# Shaping a minibinder for an acyl-CoA thioester hydrolase

Acyl-CoA thioester hydrolases split acyl-CoA into a free acid and coenzyme A. The target here was one of these enzymes, or possibly a single domain of it, and the binder was a helical miniprotein of 65 residues.

Target sequence: MTDLMETLIENREMVQPNHANMLESAHGGNVMKWMDEVGAMSAMRFSGETCVTARVNQMNFERPISVGDTAYITAYVYDAGESSVRVRLVTEREDLRTREREKTTESYFVYVAIDENNDPTSVPELTVSTDEGDRLRKKALDGERD

Starting binder: SDPMDMLLANASKQLDKMSKFSRIMMLGYLIDKAEDVIKNSKNPKKVAKYEKKKKELEEMLAKLQ

Here is the predicted structure of the unmutated complex.
């Protein structure tokens, strides 16, 4: 059993010129790649298994993240099937000098835990033992549904 | 089934509902994911499959720009 609060992962990536001086698609691809990596870390911390991305839901960026800004990414596991792991991701644009943050997207990734043969493998039961954990899970379930 | 195939199918269903900016970002991400499979796979059929899918995604991205 693994508690929701144990699956919290956060990361910051500063947008560098090499991330943004490429084609616009490469800039966008970098942010989503970072989100996918943070989400996978949360899923792997939960499952103890290698996890691969199987779905990406609700991917609308409300605003860009510019060179000099930081992509602040948080992830946690809010649901699990037999081998599937559902992760809520929130990405914010952060200006480190002013400390201002603005949410840019909220998305829901599904990972599949796999064994050494790349076959789906079992994940533990998710538990939610704190009031903050309950609020986070409810927020994820409500947001996943729209 | 292959998680990458599931990812591409799921993402493709969402593209029409996304803003132009978000579509560009999603396509860039999917192209990078396909490239990772191509670089890391030793299965020639899988490589050929994802090279074709990558090219299709690149054509979609080019139409947006």
């Amino acid at each position: 059993m693994t508690d929701l609060m144990e699956t919290l992962i956060e990361n910051r990536e500063m947008v560098q010129p090499n991330h943004a001086n490429m084609l616009e698609s490469a800039h966008g691809g970098n942010v989503m790649k970072w989100m996918d990596e943070v989400g996978a870390m949360s899923a792997m911390r939960f499952s103890g298994e290698t996890c691969v991305t199987a779905r990406v839901n609700q991917m609308n960026f409300e605003r860009p993240i510019s060179v000099g800004d930081t992509a602040y990414i948080t992830a946690y596991v809010y649901d699990a099937g037999e081998s599937s792991v559902r992760v809520r991701l929130v990405t914010e644009r952060e200006d480190l000098r002013t400390r201002e943050r603005e949410k840019t997207t909220e998305s829901y990734f599904v990972y599949v835990a796999i064994d050494e043969n790349n076959d789906p493998t079992s994940v533990p039961e998710l538990t939610v033992s704190t009031d903050e954990g309950d609020r986070l899970r409810k927020k994820a379930l409500d947001g996943e549904r729209d | 089934s292959d998680p990458m195939d599931m990812l591409l199918a799921n993402a493709s269903k969402q593209l029409d509902k996304m803003s132009k900016f978000s579509r560009i970002m999603m396509l860039g991400y999917l192209i990078d994911k396909a490239e990772d499979v191509i670089k890391n796979s030793k299965n020639p059929k899988k490589v050929a499959k994802y090279e074709k899918k990558k090219k299709e995604l690149e054509e979609m991205l080019a139409k947006l720009q």

The site on the target included a strand from Val52 to Asn57, the loop continuing from it to Ile65, and a nearby helix that began just after Gly28 and Gly29 and carried Met32 and Asp36. The binder's first helix lay along the strand, while its second reached across the loop and the target helix.

All structures and binding changes described here came from computation, not from laboratory measurement. Each variant carried one mutation and was compared with its parent, the best design up to that point.

## The loop around Pro64 and the edges of the site

Phe21→Tyr, near the start of the binder's second helix, was predicted to improve binding. Both rings rested against target Phe61 and Pro64, so the contacts did not explain the gain. Tyrosine keeps the aromatic surface and adds a hydroxyl, which may have suited a spot beside exposed loop backbone. This variant became the parent.

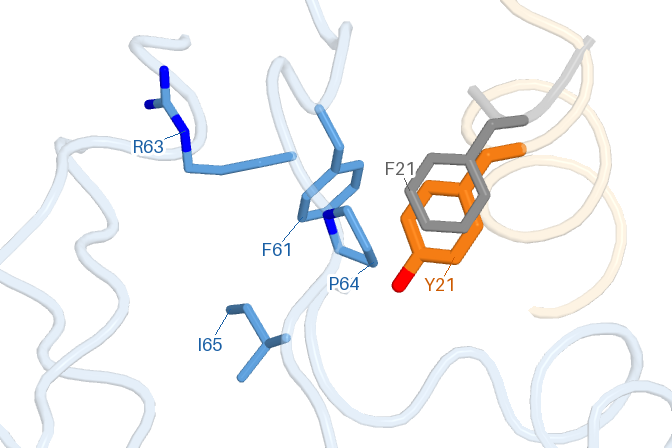
Phe21→Tyr, with the old side chain in gray, the new one in orange, and target Phe61, Arg63, Pro64 and Ile65 in blue. The close-ups each come from a single predicted structure, whose polar contacts are dashed; the text counts only contacts that most of the models share.

At the binder's C-terminus, Gln65→Phe lowered predicted affinity. The glutamine had only grazed target Leu23, whereas the phenylalanine settled against target Met22. Elsewhere, however, binder Ser22 lost its hydrogen bond and packing with target Asn60. A hydrophobic contact at the rim apparently did not make up for that disturbance, and Gln65 stayed.

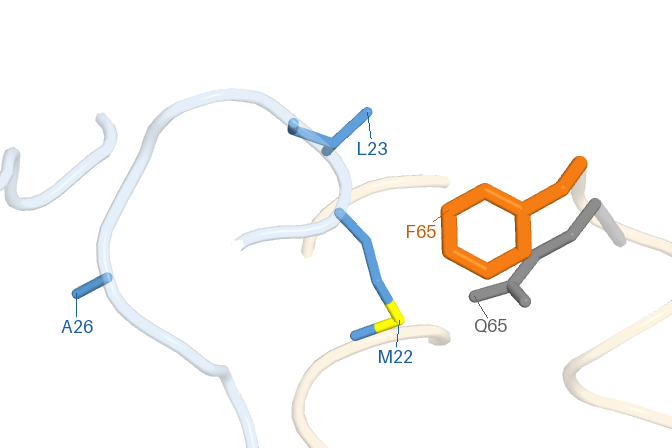
Gln65→Phe beside target Met22, Leu23 and Ala26.

Lys33→Thr, farther along the second helix, was predicted to be very damaging. The binder's lysine had formed a salt bridge with target Asp36, and the short, uncharged threonine found no lasting partner. Binder Asn10 also lost its hydrogen bond to the backbone of target Val56. Losing the charge pair was the likeliest cause, though threonine's modest helix propensity may have added to it.

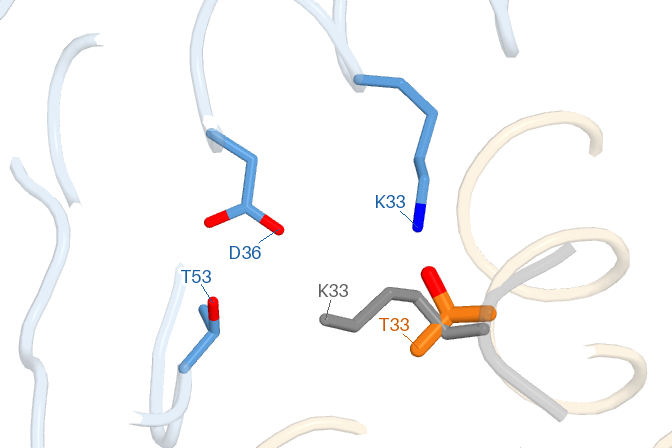
Binder Lys33→Thr with the target's Lys33, Asp36 and Thr53.

## The start of the target helix and the neighboring loop

Met25→Glu, in the binder's second helix, was predicted to boost binding. Methionine had packed against target Val31 and Phe61. Glutamate kept those contacts, added packing with target Gly29 and Met32, and hydrogen-bonded to the backbone of target Gly29, Asn30, Val31 and Met32. Binder Tyr21 also gained a hydrogen bond to the backbone of target Ile65.

The first turn of a helix has backbone NH groups without partners and carries a partial positive charge. A carboxylate complements both features, so the glutamate probably acted as a cap for the target helix. The parent now carried both Tyr21 and Glu25.

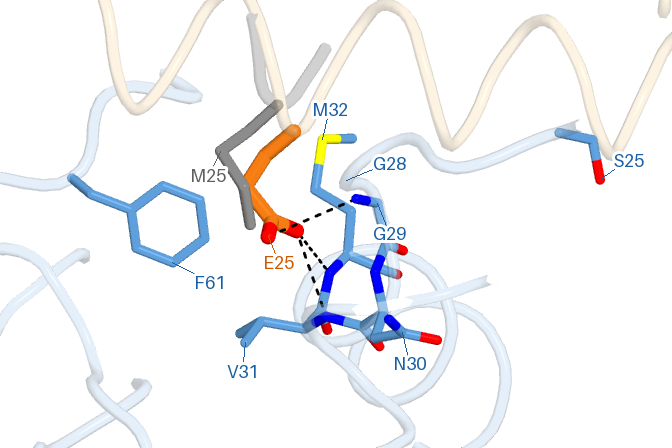
Met25→Glu among target Gly28, Gly29, Asn30, Val31, Met32 and Phe61.

With Tyr21→Val, predicted affinity was lower. The small, branched side chain hardly reached target Phe61 and Pro64, where the ring had lain, and it had no hydroxyl to offer the backbone of target Ile65. Being hydrophobic was apparently not enough without the reach to cover this patch.

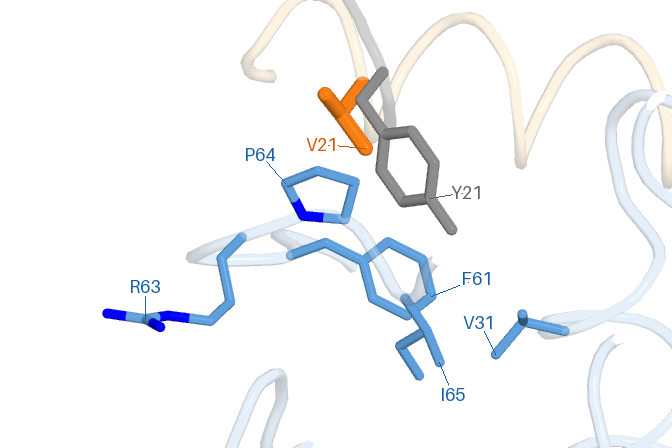
Tyr21→Val near target Phe61, Arg63, Pro64 and Ile65.

Gly28→Leu, in the middle of the binder's second helix, was predicted to impair binding. The binder's glycine had only brushed the target's Gly28 and Gly29. Leucine packed against target Gly29, and target Lys33 gained packing from binder Tyr29 and a salt bridge from binder Asp32, while binder Met26 lost touch with target Val56. The added bulk may have shifted the helix away from a better fit, a reminder that new contacts need not add up to a better interface.

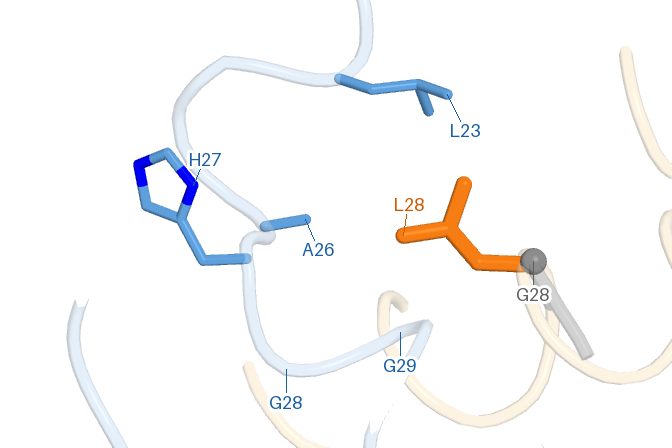
Binder Gly28→Leu facing the target's Ala26, His27, Gly28 and Gly29.

Tyr21→Leu diminished predicted binding. Unlike valine, leucine did pack against target Phe61 and Pro64, and it touched target Arg63 as well, but the hydrogen bond to the backbone of target Ile65 was gone. Tyrosine had now outranked phenylalanine, valine and leucine, which suggested that this position benefited from a flat ring combined with a polar tip.

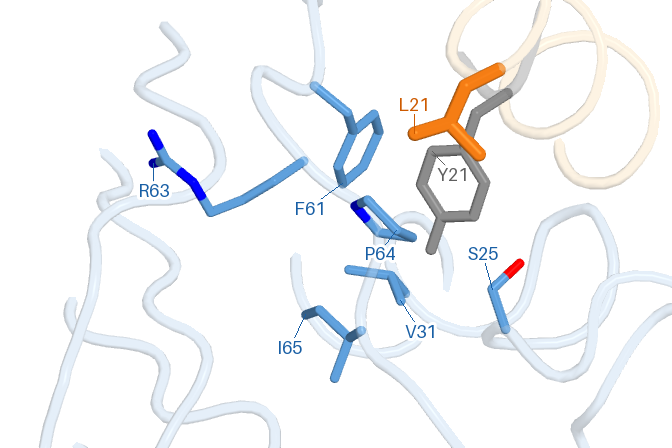
Tyr21→Leu with target Val31, Phe61, Arg63, Pro64 and Ile65.

## The strand edge and the stretch around Met59

In the binder's first helix, Asn10→Asp was predicted to be damaging. Asparagine had lain against target Arg55 while hydrogen-bonding to target Asn57 and the backbone of Val56. Aspartate kept the packing but exchanged those bonds for a salt bridge with the arginine. Farther away, binder Tyr29 gained contact with target Lys33, and binder Glu25 lost its bond to target Asn30. An amide can donate hydrogen bonds and a carboxylate cannot, which probably mattered more than the new charge pair.

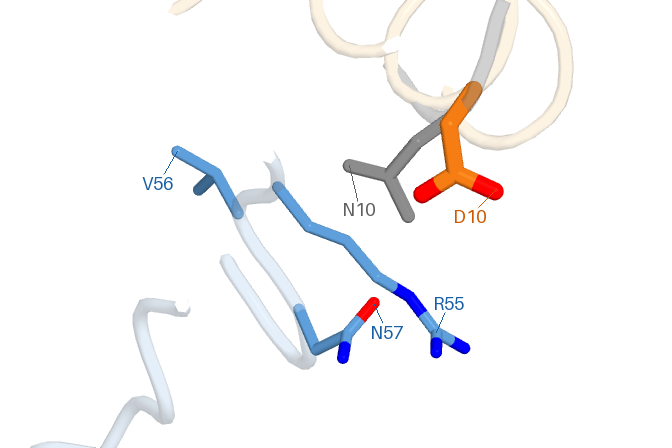
Asn10→Asp against target Arg55, Val56 and Asn57.

Predicted affinity also fell with Met18→Asn, in the loop between the binder's first and second helices. Packing against target Met59 gave way to a hydrogen bond with that residue's backbone. Binder Ile31 picked up target His27, but binder Glu25 lost its bond to target Asn30 and its packing with Met32, and binder Met26 parted from target Val56. The methionine may have helped seat the second helix.

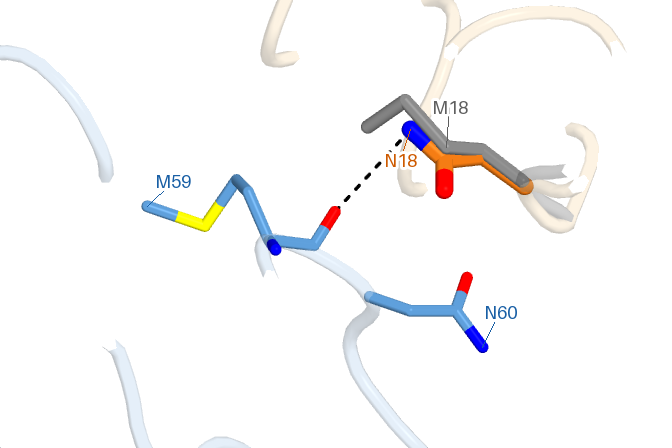
Met18→Asn next to target Met59 and Asn60.

Gln14→Lys, back in the first helix, was predicted to diminish binding. Glutamine had hydrogen-bonded to the backbone of target Val56 and Gln58. Lysine lost those bonds and put a positive charge near target Arg55, while binder Asn10 let go of target Asn57. Both charge repulsion and the loss of an amide able to donate and accept hydrogen bonds were plausible causes.

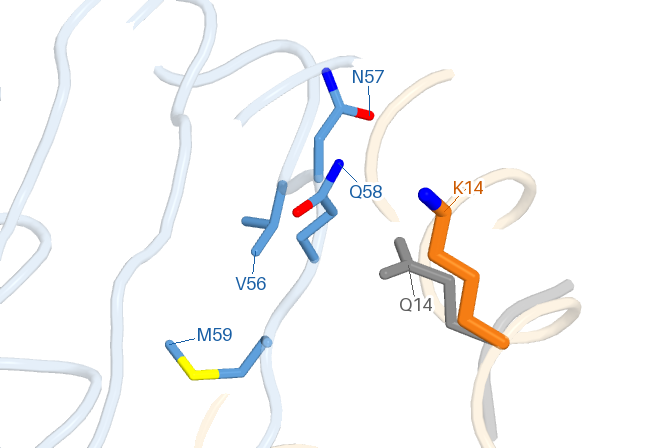
Gln14→Lys alongside target Val56, Asn57, Gln58 and Met59.

## Backbone contacts across the site

Glu25→Asp gave a lower predicted affinity than the parent. The shorter acid still bonded to the backbone of target Gly29, Asn30 and Met32, but it lost the bond to Val31 and the packing against Val31 and Met32. Binder Tyr21 also lost its bond to target Ile65, and binder Ser22 its packing with target Asn60. Since the charge was unchanged, glutamate's extra methylene probably let it reach the target helix without displacing its neighbors.

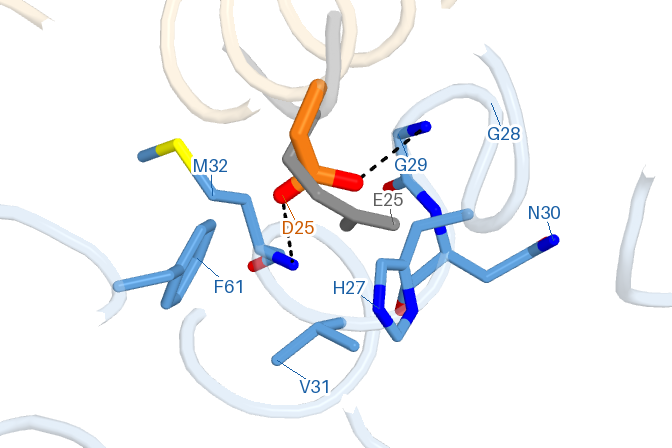
Glu25→Asp with target Gly29, Asn30, Val31, Met32 and Phe61.

In the binder's connecting loop, Ser19→Asp was predicted to impair binding. This residue bonded to target Asn60 through its own backbone, and that bond survived. Although binder Ile31 gained contact with target His27, binder Ser22 lost its hold on target Asn60, and binder Tyr21 its bond to target Ile65. The cost seemed indirect, perhaps arising from a change in how the second helix began.

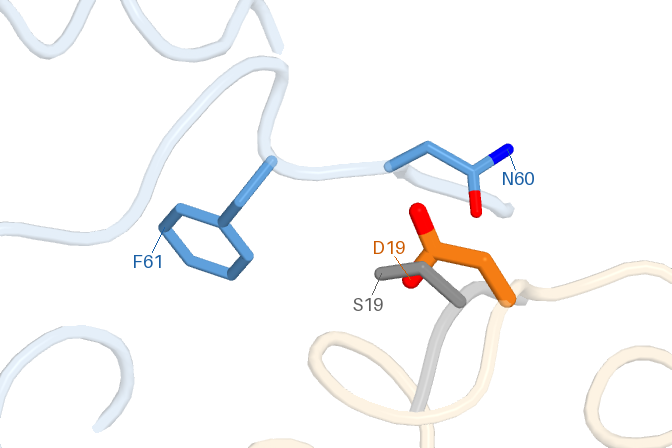
Ser19→Asp beside target Asn60 and Phe61.

Next door, Met18→Gln lowered predicted affinity. Glutamine is about as long as methionine, yet it made no persistent contact with the target. Binder Met26 also came away from target Met59, and the bonds from binder Tyr21 to target Ile65 and from binder Glu25 to target Asn30 disappeared. Together with the asparagine result, this suggested that target Met59 was better served by a nonpolar partner.

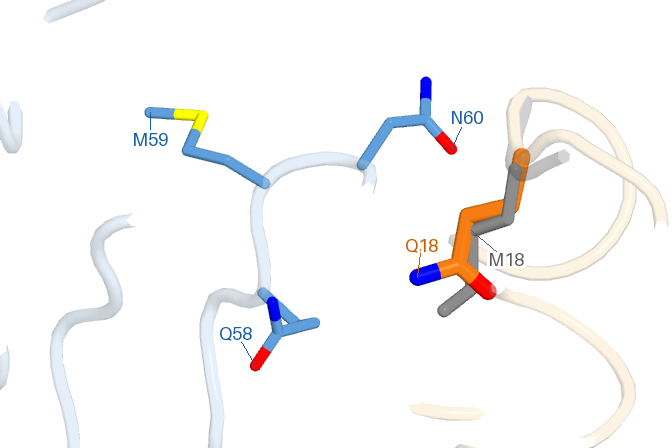
Met18→Gln near target Gln58, Met59 and Asn60.

The Asn10→Glu mutation was predicted to diminish binding. Glutamate still leaned on target Arg55, but it made neither asparagine's hydrogen bonds to target Val56 and Asn57 nor aspartate's salt bridge. Acids of both lengths had now fallen short, pointing to a preference for the neutral amide despite the nearby arginine.

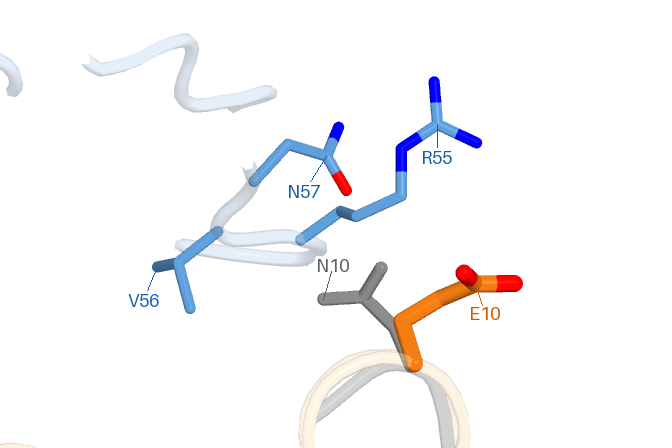
Asn10→Glu with target Arg55, Val56 and Asn57.

## Packing against the strand and the helix

Leu7→Phe, in the binder's first helix, sharply lowered predicted affinity. Leucine had nestled against target Thr53, Ala54, Arg55 and Val56, with a hydrogen bond between its backbone and that of Ala54. Phenylalanine touched the same residues but lost the bond. Binder Pro3 also came off target Val52 and Ala54, and binder Asn10 lost its bond to target Val56. The larger ring probably wedged the helix away from the strand.

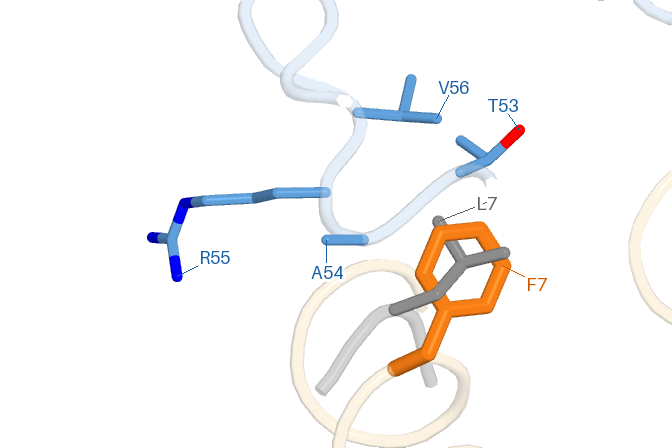
Leu7→Phe against target Thr53, Ala54, Arg55 and Val56.

At the same position, Leu7→Pro was predicted to impair binding severely. Proline kept no stable contact with the target, binder Pro3 lost target Ala54, and binder Glu25 lost its bond to target Asn30. Proline lacks a backbone NH and tends to distort helices, so it likely spoiled the local shape as well as removing leucine's packing.

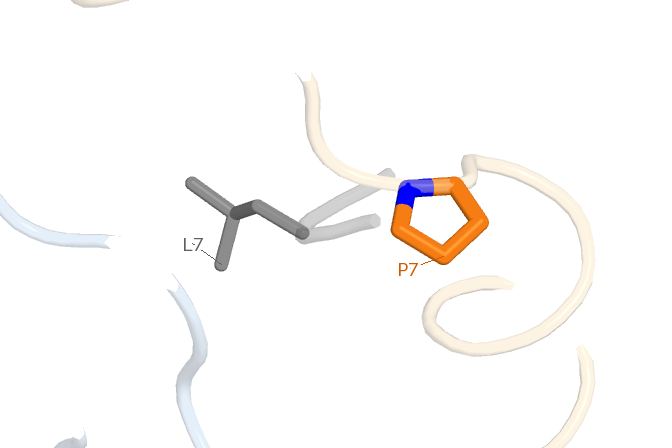
Leu7→Pro, with the parent binder overlaid on the new pose and no target residue near enough to draw.

In the second helix, Tyr29→Arg was predicted to be highly damaging. Tyrosine had packed against target Met32 and Asp36 and hydrogen-bonded to the aspartate. Arginine can pair with an acid in principle, but this variant could not be placed reliably on the target, so its contacts were unknown. Loss of the ring's packing was one possible explanation.

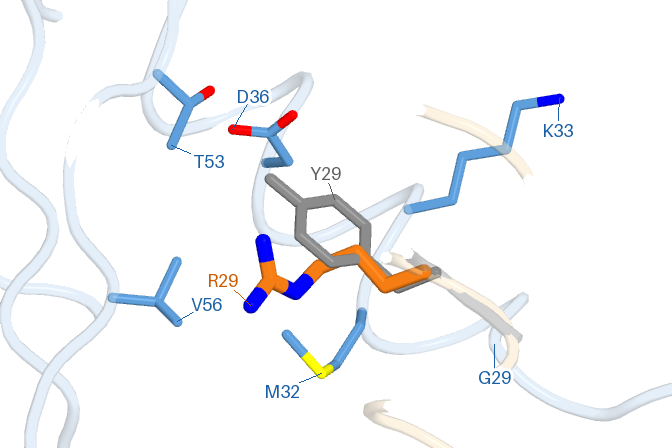
Tyr29→Arg overlaid on the parent's pose, with target Gly29, Met32, Lys33, Asp36, Thr53 and Val56.

## What the target wants from a binder

The best design overall carried Phe21→Tyr/Met25→Glu. Its predicted affinity was much higher than that of the starting binder, and its interface was modelled with confidence.

Final binder: SDPMDMLLANASKQLDKMSKYSRIEMLGYLIDKAEDVIKNSKNPKKVAKYEKKKKELEEMLAKLQ

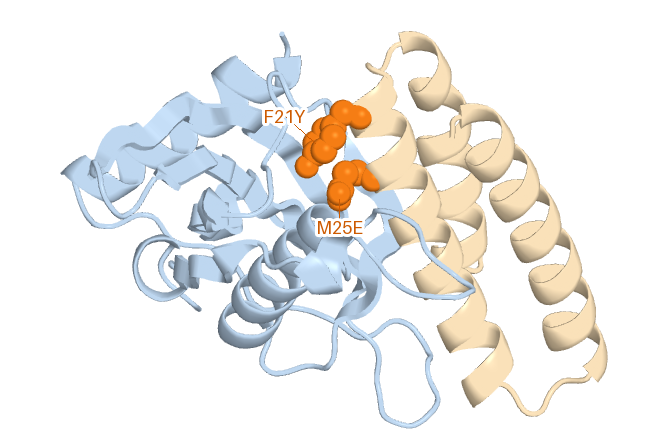
The final complex, with the target in pale blue, the binder in pale orange, and the changed side chains, Tyr21 and Glu25, as orange spheres.

Along the target strand, the predictions favored a snug leucine at binder position 7 and neutral amides, Asn10 and Gln14, that bonded to exposed backbone. In the binder's connecting loop, they favored nonpolar Met18 against target Met59 and serine over aspartate at position 19. Binder Pro3, Ser22 and Met26 also lined the interface, but were never varied.

On the binder's second helix, the preferred residues were Tyr21 over target Phe61 and Pro64, Glu25 reaching the start of the target helix, and Tyr29 and Lys33 engaging target Asp36.

The largest predicted penalties came from replacing binder Leu7, Tyr29 or Lys33. The predictions also argued against acids at binder position 10, lysine at 14, polar amides at 18, aliphatic side chains at 21, a shorter acid at 25, and bulky hydrophobic residues at 28 or 65. Overall, they favored side chains that satisfied the target's exposed backbone while leaving the surrounding packing in place.